Target, deoxyuridine 5'-triphosphate nucleotidohydrolase: MQALMHMMNSGKSCSVLKFTRSSRDAYVPTKGSDQAAGFDLKSIEEVLVPARSKALINTGIKIELPFGCYGRIAARSGLALHHSIDIGAGVIDPDYRGIVQVLLFNHSDKVFRVRKGDRIAQLICEKIYLPELEEVSELQYSQRGENGFGSTGTN

Starting design, a 91-residue minibinder: EDKLADLKIQADGVNLAFFLKIEEVEVAKNGEVVEDVEPDEEPANPKLAESYKELKEAIRKYGKGEISEEELKKAAKKLMKEMLEEVEENE

This is the structural model for those sequences.
């Protein structure tokens, strides 16, 4: 009964993201709120990231994404705004079972310190389609056509 | 194509992250030198810039077997100390 009730409640909020810790020192991912877009990923290690440089930060966790999703590692807005931290790459394929690592760019002219347990990024599970690829000789008409960047809406 | 090595040098329980082009230790005379190198993007703190260059050179020498791991860590500790001083000043 209790396990069924738990599963029903999880169904109301989304599919389940499964994770394991590769060591006891790893930190459990957390959400800031029930409606947060992603789970905060935490560093298992202390790292000094030089100014204008990058680092690959170990989270010490492995994940199993819900069916039909890929994982997107995204920047935390506070780190981006206040420390000029950017996230590189950041696509986790559905079948990846290795340790989740975060590629962190420091665009500032100051050293950035990552402490153990720091929330360095967020993990968002995003639904995707995995279509077959087909080359065609021409594409269907669209009103937008070859126009981009808002050009269809100005007049 | 350049290949980068993700390098972490640990001293006193702290990692210093660093990326080094694999080809930096084998500079070719034919002008195919591929050093992913900065003087163009030096830190605002001049002391850090000097120690950063010293560490890059130590990494190259260590990769060629010219210096010991202890000598490499010494250069890393110098830079790390200066970095931590900067972090503390900005906190």
């Amino acid at each position: 009964m209790q396990a069924l009730m738990h599963m029903m409640n999880s169904g109301k909020s989304c599919s389940v993201l499964k994770f394991t810790r590769s060591s006891r020192d790893a930190y459990v991912p957390t959400k800031g709120s029930d409606q947060a877009a992603g789970f905060d990923l935490k560093s298992i290690e202390e790292v000094l990231v030089p100014a204008r440089s990058k680092a690959l930060i170990n989270t010490g966790i492995k994940i199993e994404l819900p069916f039909g999703c890929y994982g997107r590692i995204a920047a935390r807005s506070g780190l981006a705004l206040h420390h000029s931290i950017d996230i590189g790459a950041g696509v986790i394929d559905p079948d990846y079972r290795g340790i989740v690592q975060v590629l962190l760019f420091n665009h500032s002219d100051k050293v950035f310190r990552v402490r153990k347990g720091d929330r360095i990024a967020q993990l968002i599970c995003e639904k995707i389609y995995l279509p077959e690829l087909e080359e065609v000789s021409e594409l269907q008409y669209s009103q937008r056509g070859e126009n981009g960047f808002g050009s269809t809406g100005t007049n | 194509e350049d290949k980068l090595a993700d390098l972490k040098i640990q001293a006193d329980g702290v990692n210093l992250a660093f990326f080094l082009k694999i080809e930096e230790v084998e500079v070719a005379k034919n002008g195919e030198v591929v050093e992913d190198v900065e003087p163009d993007e030096e830190p605002a703190n001049p002391k850090l810039a000097e120690s950063y260059k010293e560490l890059k050179e130590a990494i190259r020498k260590y990769g060629k077997g010219e210096i010991s791991e202890e000598e490499l860590k010494k250069a890393a500790k110098k830079l790390m100390k200066e970095m931590l001083e900067e972090v503390e000043e900005n906190e």

The site centred on a target strand bearing E46, V47 and L48. The binder's second strand paired with it through backbone hydrogen bonds and reached toward target K54 and A55. The binder's third helix covered target L48, P50, V111 and R113, while salt bridges joined binder K8 to target E45 and binder E91 to target R115. All structures and outcomes here were predicted rather than measured, and real binding may differ.

## Variant 1

The first substitutions, V14→I and A17→M, lay in the second strand. V14 had rested against target E46 and L48, while A17 had touched target A55 and shared a backbone hydrogen bond with L48.

The variant scored above the starting design and became the incumbent, the design on which further changes were made. I14 kept the valine's contacts, M17 lay against target V47, A55 and L56, and binder L16 gained contact with target L48 and P50. Broader nonpolar packing probably outweighed the loss of hydrogen bonds from position 17 to target L48 and from binder K8 to target L56.

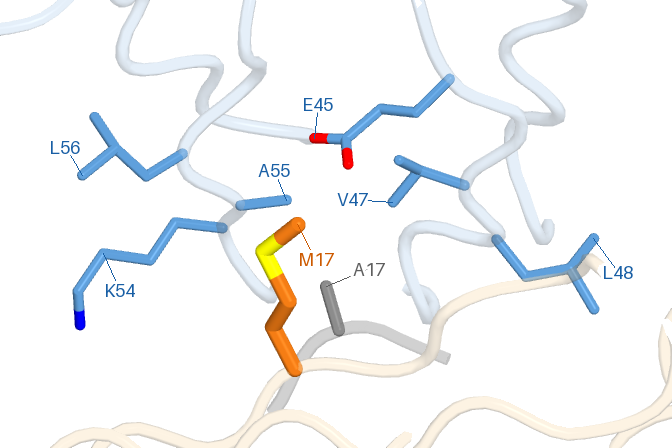
A17→M is shown near target V47, L48, A55 and L56, with the old side chain gray, the new one orange and target residues blue. Throughout, dashed lines are the polar contacts of just the one model drawn; some don't hold up in repeat predictions, and the text doesn't count them.

## Variant 2

I14→K and N15→L in the second strand were combined with E41→F in a loop. I14 had touched target E46 and L48, N15 had hydrogen-bonded to their backbones, and E41 had grazed target R52 and S53.

This variant scored far below the incumbent and could not be placed reliably on the target. A charged lysine may have suited the surface of target L48 poorly, although the three effects could not be separated.

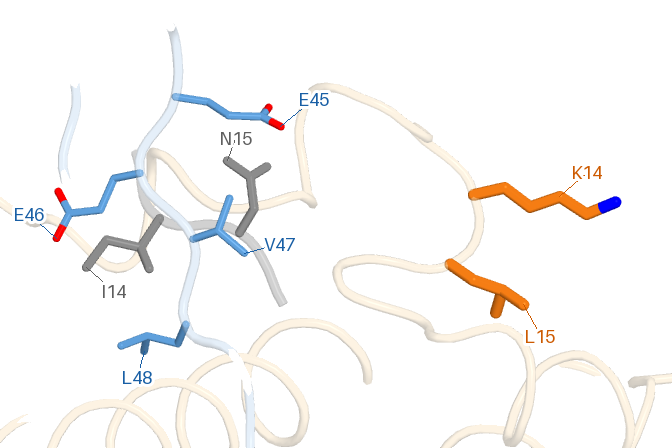
N15→L and I14→K are overlaid on the earlier design's pose beside target E45, E46, V47 and L48.

## Variant 3

E42→V changed a loop residue with no lasting target contact, and L84→N changed a third-helix residue that had leaned on target L48 and R113.

The pair was expected to reduce affinity sharply, and no dependable binding arrangement emerged. Asparagine resembles leucine in shape but is polar, so it was plausibly a poor cover for the target's leucine.

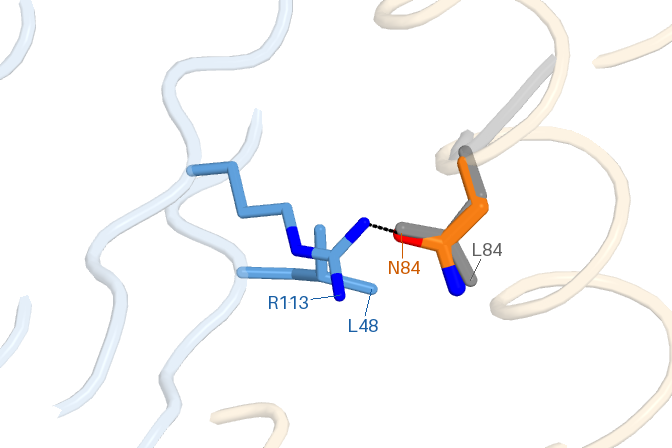
L84→N is shown with target L48 and R113.

## Variant 4

F19→Y was paired with L84→R. In the second strand, F19 had lain against target K54 and A55, while L84 had met target L48 and R113.

The variant underperformed badly in silico, leaving its position on the target uncertain. Arginine would have brought a positive charge close to target R113, and the tyrosine hydroxyl would have needed water or a hydrogen-bond partner. Either could have contributed.

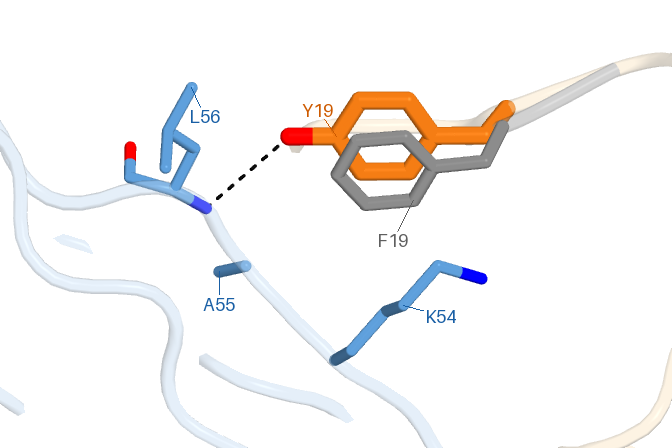
F19→Y is shown with target K54, A55 and L56.

## Variant 5

Both M83→Q and N90→D fell in the third helix. M83 had spanned target L48, P50 and V111, whereas N90 had only brushed target K110.

The result fell far below the incumbent, with no trustworthy model of the complex. Glutamine has about the reach of methionine, but its amide is costly to remove from water and probably fitted this hydrophobic patch poorly. A contribution from D90 could not be excluded.

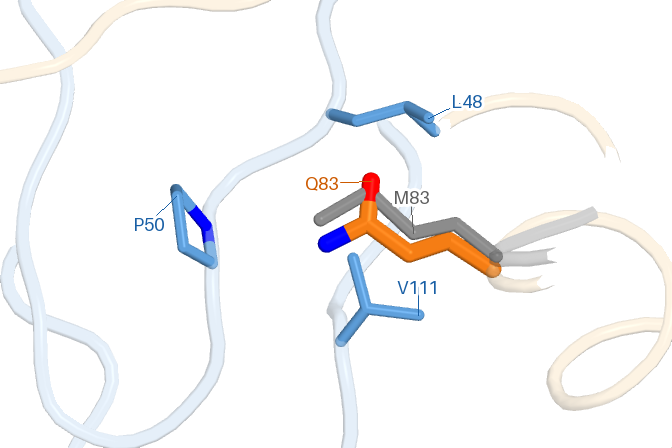
M83→Q is shown with target L48, P50 and V111.

## Variant 6

L16→N and M17→K altered neighbours in the second strand. L16 had contacted target L48 and P50, and M17 had covered target V47, A55 and L56.

Predicted affinity dropped steeply, and the binder found no well-defined placement. Adjacent strand residues point to opposite faces of a sheet, so these polar replacements may have weakened packing on both faces at once.

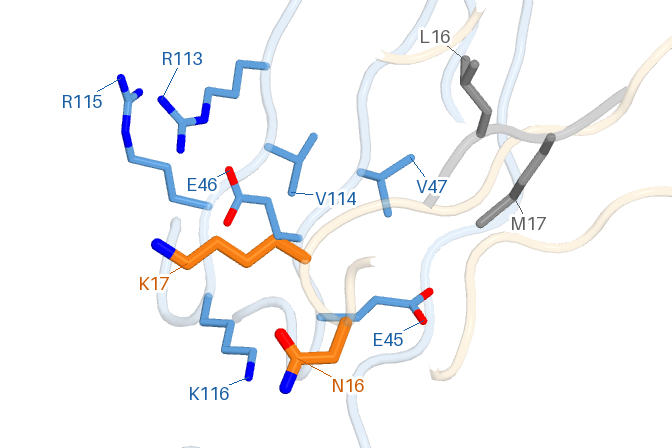
M17→K and L16→N are overlaid on the earlier design's pose, with target E45 to V47 and R113 to K116 drawn.

## Variant 7

L16→G removed the side chain that had met target L48 and P50, while N90→Q lengthened one at the fringe of target K110.

The variant scored well below the incumbent and gave no reliable interface. Glycine offers little packing surface and makes a backbone more flexible, which might have loosened the pairing strand. The part played by Q90 was unresolved.

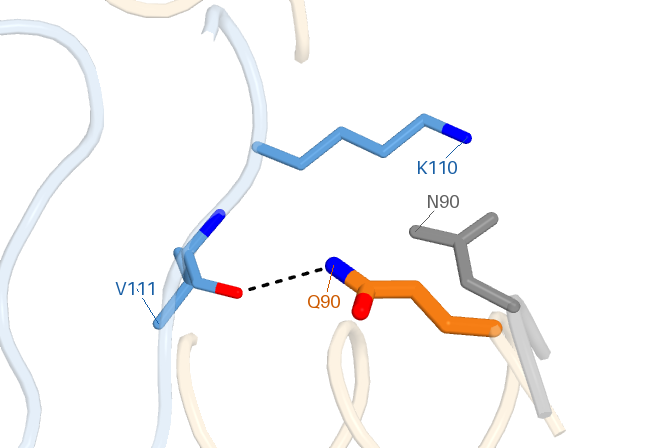
N90→Q is shown with target K110 and V111.

## Variant 8

N15→E accompanied M17→A, a return to the starting residue. N15 had bonded to the backbone of target E46 and L48, and M17 had touched target V47, A55 and L56.

Together they were expected to reduce affinity greatly, and the bound geometry was uncertain. Alanine presumably gave up the methionine's packing, while glutamate may have been repelled by target E45 and E46.

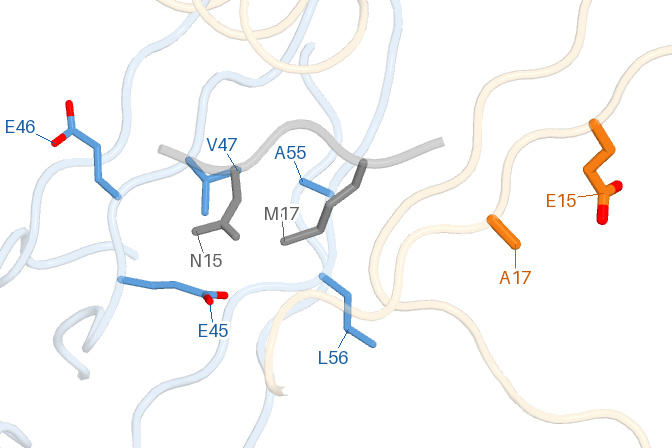
N15→E and M17→A are overlaid on the earlier design's pose near target E45, E46, V47, A55 and L56.

## Variant 9

E41→K reversed a loop charge at the edge of target R52 and S53. E86→P replaced a third-helix residue that had touched target V111 and hydrogen-bonded to its backbone.

In silico, the variant underperformed by a wide margin, with no convincing placement. Proline cannot reproduce that side-chain bond and tends to distort helices. The lysine might also have been unfavorable near target R52.

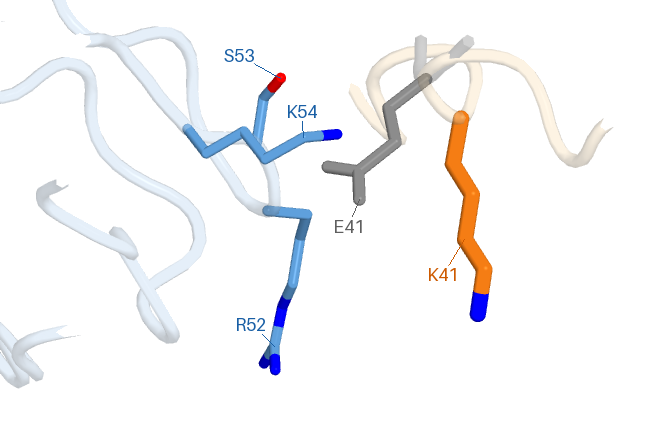
E41→K is shown with target R52, S53 and K54.

## Variant 10

M17→L and E86→L introduced leucine into both strand and helix. M17 had rested on target V47, A55 and L56, and E86 had bonded to the backbone of target V111.

This pair scored far below the incumbent, and its contacts could not be established. Leucine has no side-chain hydrogen-bond acceptor to offer at position 86, and its branched shape may have fitted position 17 less well than flexible methionine.

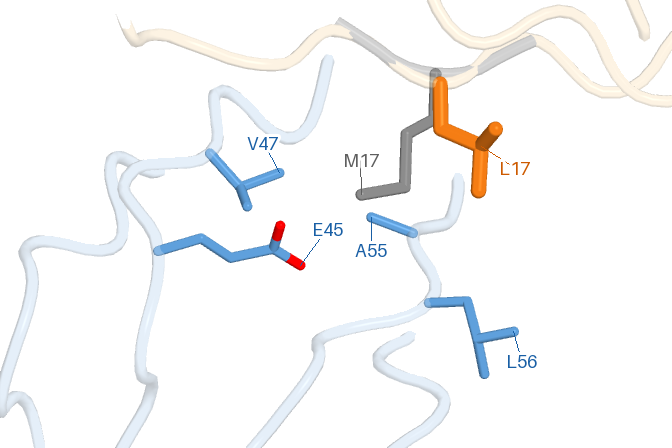
M17→L is shown with target E45, V47, A55 and L56.

## Variant 11

D6→N in the first strand joined the loop substitutions P39→V and E42→K. None of the original residues had made sustained contact with the target.

The variant outperformed the incumbent in silico, and all three substitutions were carried forward. N6 and V39 still made no lasting contact, K42 grazed target A51, and binder E41 gained a hydrogen bond to target S53. These small changes did not fully explain the gain; altered loop shape or reduced negative charge may have helped.

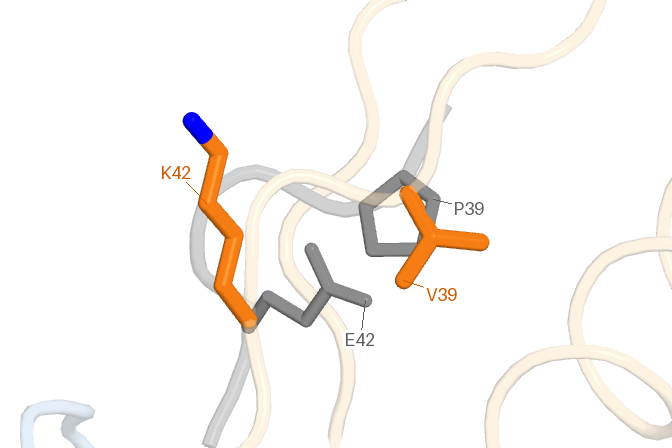
E42→K and P39→V are shown, with no target residue near enough to be drawn.

## Variant 12

L16→F, M83→Q and L84→F changed residues that had surrounded target L48. L16 had also touched target P50, M83 had reached P50 and V111, and L84 had met R113.

A large reduction in affinity was predicted relative to the new incumbent, and no clear binding mode remained. The aromatic rings may have crowded the cluster while glutamine made it more polar.

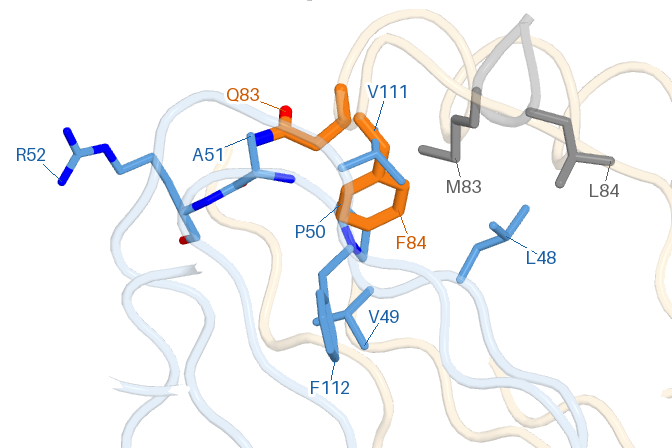
M83→Q and L84→F are overlaid on the earlier design's pose near target L48, P50 and V111.

## Variant 13

E41→M replaced the loop residue now hydrogen-bonded to target S53, and L84→W enlarged the side chain facing target L48 and R113.

The variant fell a long way below the incumbent and lacked a dependable position on the target. Tryptophan may have been too bulky for the space that leucine had filled, though its effect was not separated from that of M41.

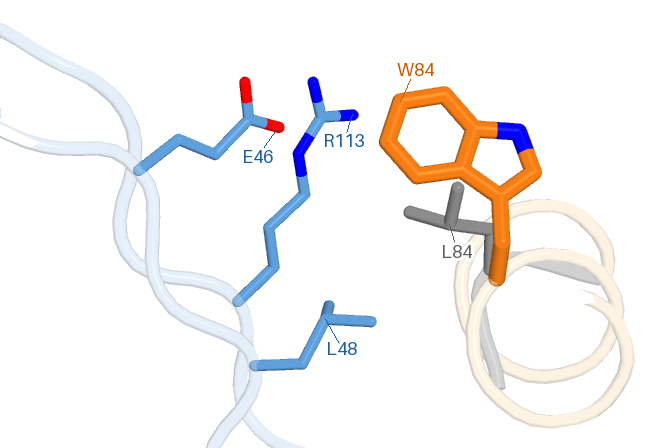
L84→W is shown with target E46, L48 and R113.

## Variant 14

I14→F and F19→W enlarged two side chains of the second strand. I14 had contacted target E46 and L48, and F19 had contacted target K54 and A55.

The variant scored below the incumbent. F14 retained the isoleucine's partners and added target R113, but W19 touched only K54. Losing contact with target A55 may have cost more than the added reach supplied.

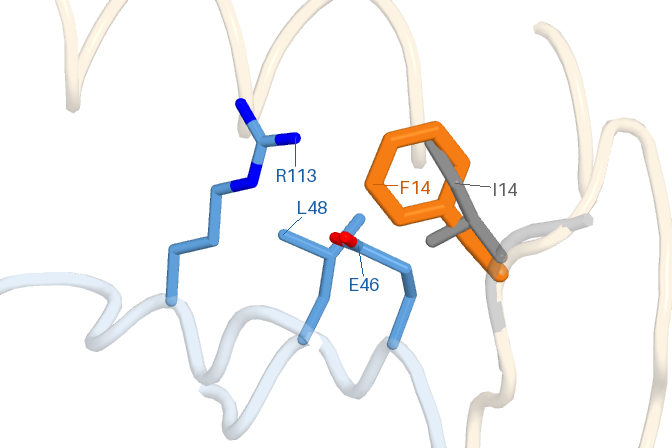
I14→F is shown with target E46, L48 and R113.

## Variant 15

K8→I in the first strand was combined with L84→T. K8 had formed a salt bridge with target E45, and L84 had pressed against target L48 and R113.

These substitutions were expected to reduce affinity substantially. I8 made no lasting target contact, and T84 scarcely reached the leucine's partners. Binder N15 gained a hydrogen bond to target E45 but lost its side-chain bond to the E46 backbone. Binder L16 also lost contact with target L48, and binder E41 its bond to target S53. Removing a salt bridge while shortening a packing residue apparently loosened the wider interface.

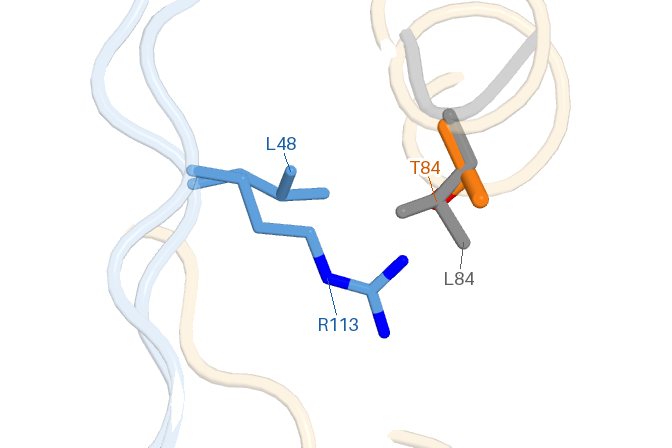
L84→T is shown with target L48 and R113.

## Variant 16

N15→I in the second strand came with V27→K in the first helix. Besides pairing through its backbone, N15 had touched target V47 and made a side-chain hydrogen bond to the backbone of target E46. V27 had no persistent target contact.

The variant scored above the incumbent and replaced it. I15 preserved the backbone pairing with target E46 and L48 and lay against E45 and V47, while K27 stayed outside the interface. Binder E38 gained a salt bridge to target K54 as binder E41 left target S53. Isoleucine favors strands, and this, with its packing, may have repaid the lost side-chain bond, although K27 could also have contributed.

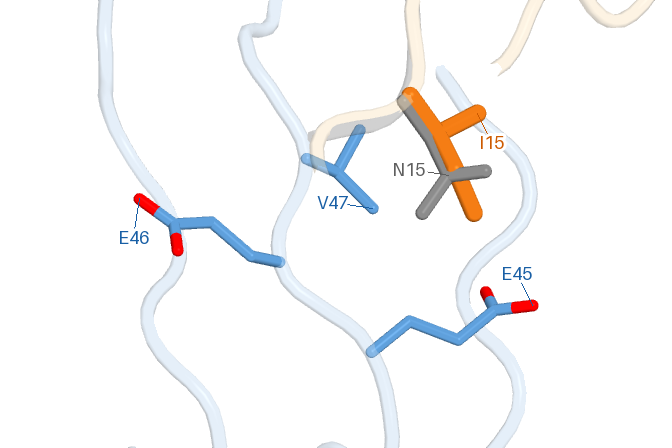
N15→I is shown with target E45, E46 and V47.

## The final design

Variant 16 was the best overall and scored far above the starting design. It carried D6→N, V14→I, N15→I, A17→M, V27→K, P39→V and E42→K, and its interface was predicted with confidence.

Final sequence: EDKLANLKIQADGIILMFFLKIEEVEKAKNGEVVEDVEVDEKPANPKLAESYKELKEAIRKYGKGEISEEELKKAAKKLMKEMLEEVEENE

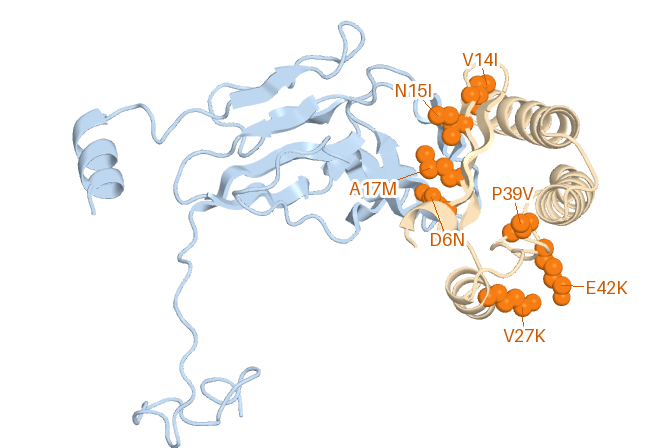
The final complex is shown with the target pale blue, the binder pale orange and side chains that differ from the start as orange spheres.

The predictions favored a binder strand paired with the backbone of target E46 and L48 and lined with nonpolar side chains: isoleucine at 14 and 15, leucine at 16, methionine at 17 and phenylalanine at 19. They also favored aliphatic helix residues, M80, M83, L84 and V87, over the patch formed by target L48, P50, V111 and R113. Around this core, binder K8, E38 and E91 complemented target E45, K54 and R115, respectively, and binder E86 bonded to the backbone of target V111.

Because substitutions always came in groups, preferences at single positions remained inferences. The predictions disfavored variants that put charge at binder positions 14, 15 or 17, asparagine or glycine at 16, or glutamine at 83, as well as those that replaced K8, F19 or E86. Extra aromatic bulk brought no predicted benefit in the combinations tried. The most consistent pattern was at position 84, where every variant with a polar, charged, shorter or aromatic replacement scored far lower, suggesting that this target was best served there by a nonpolar side chain the size of leucine.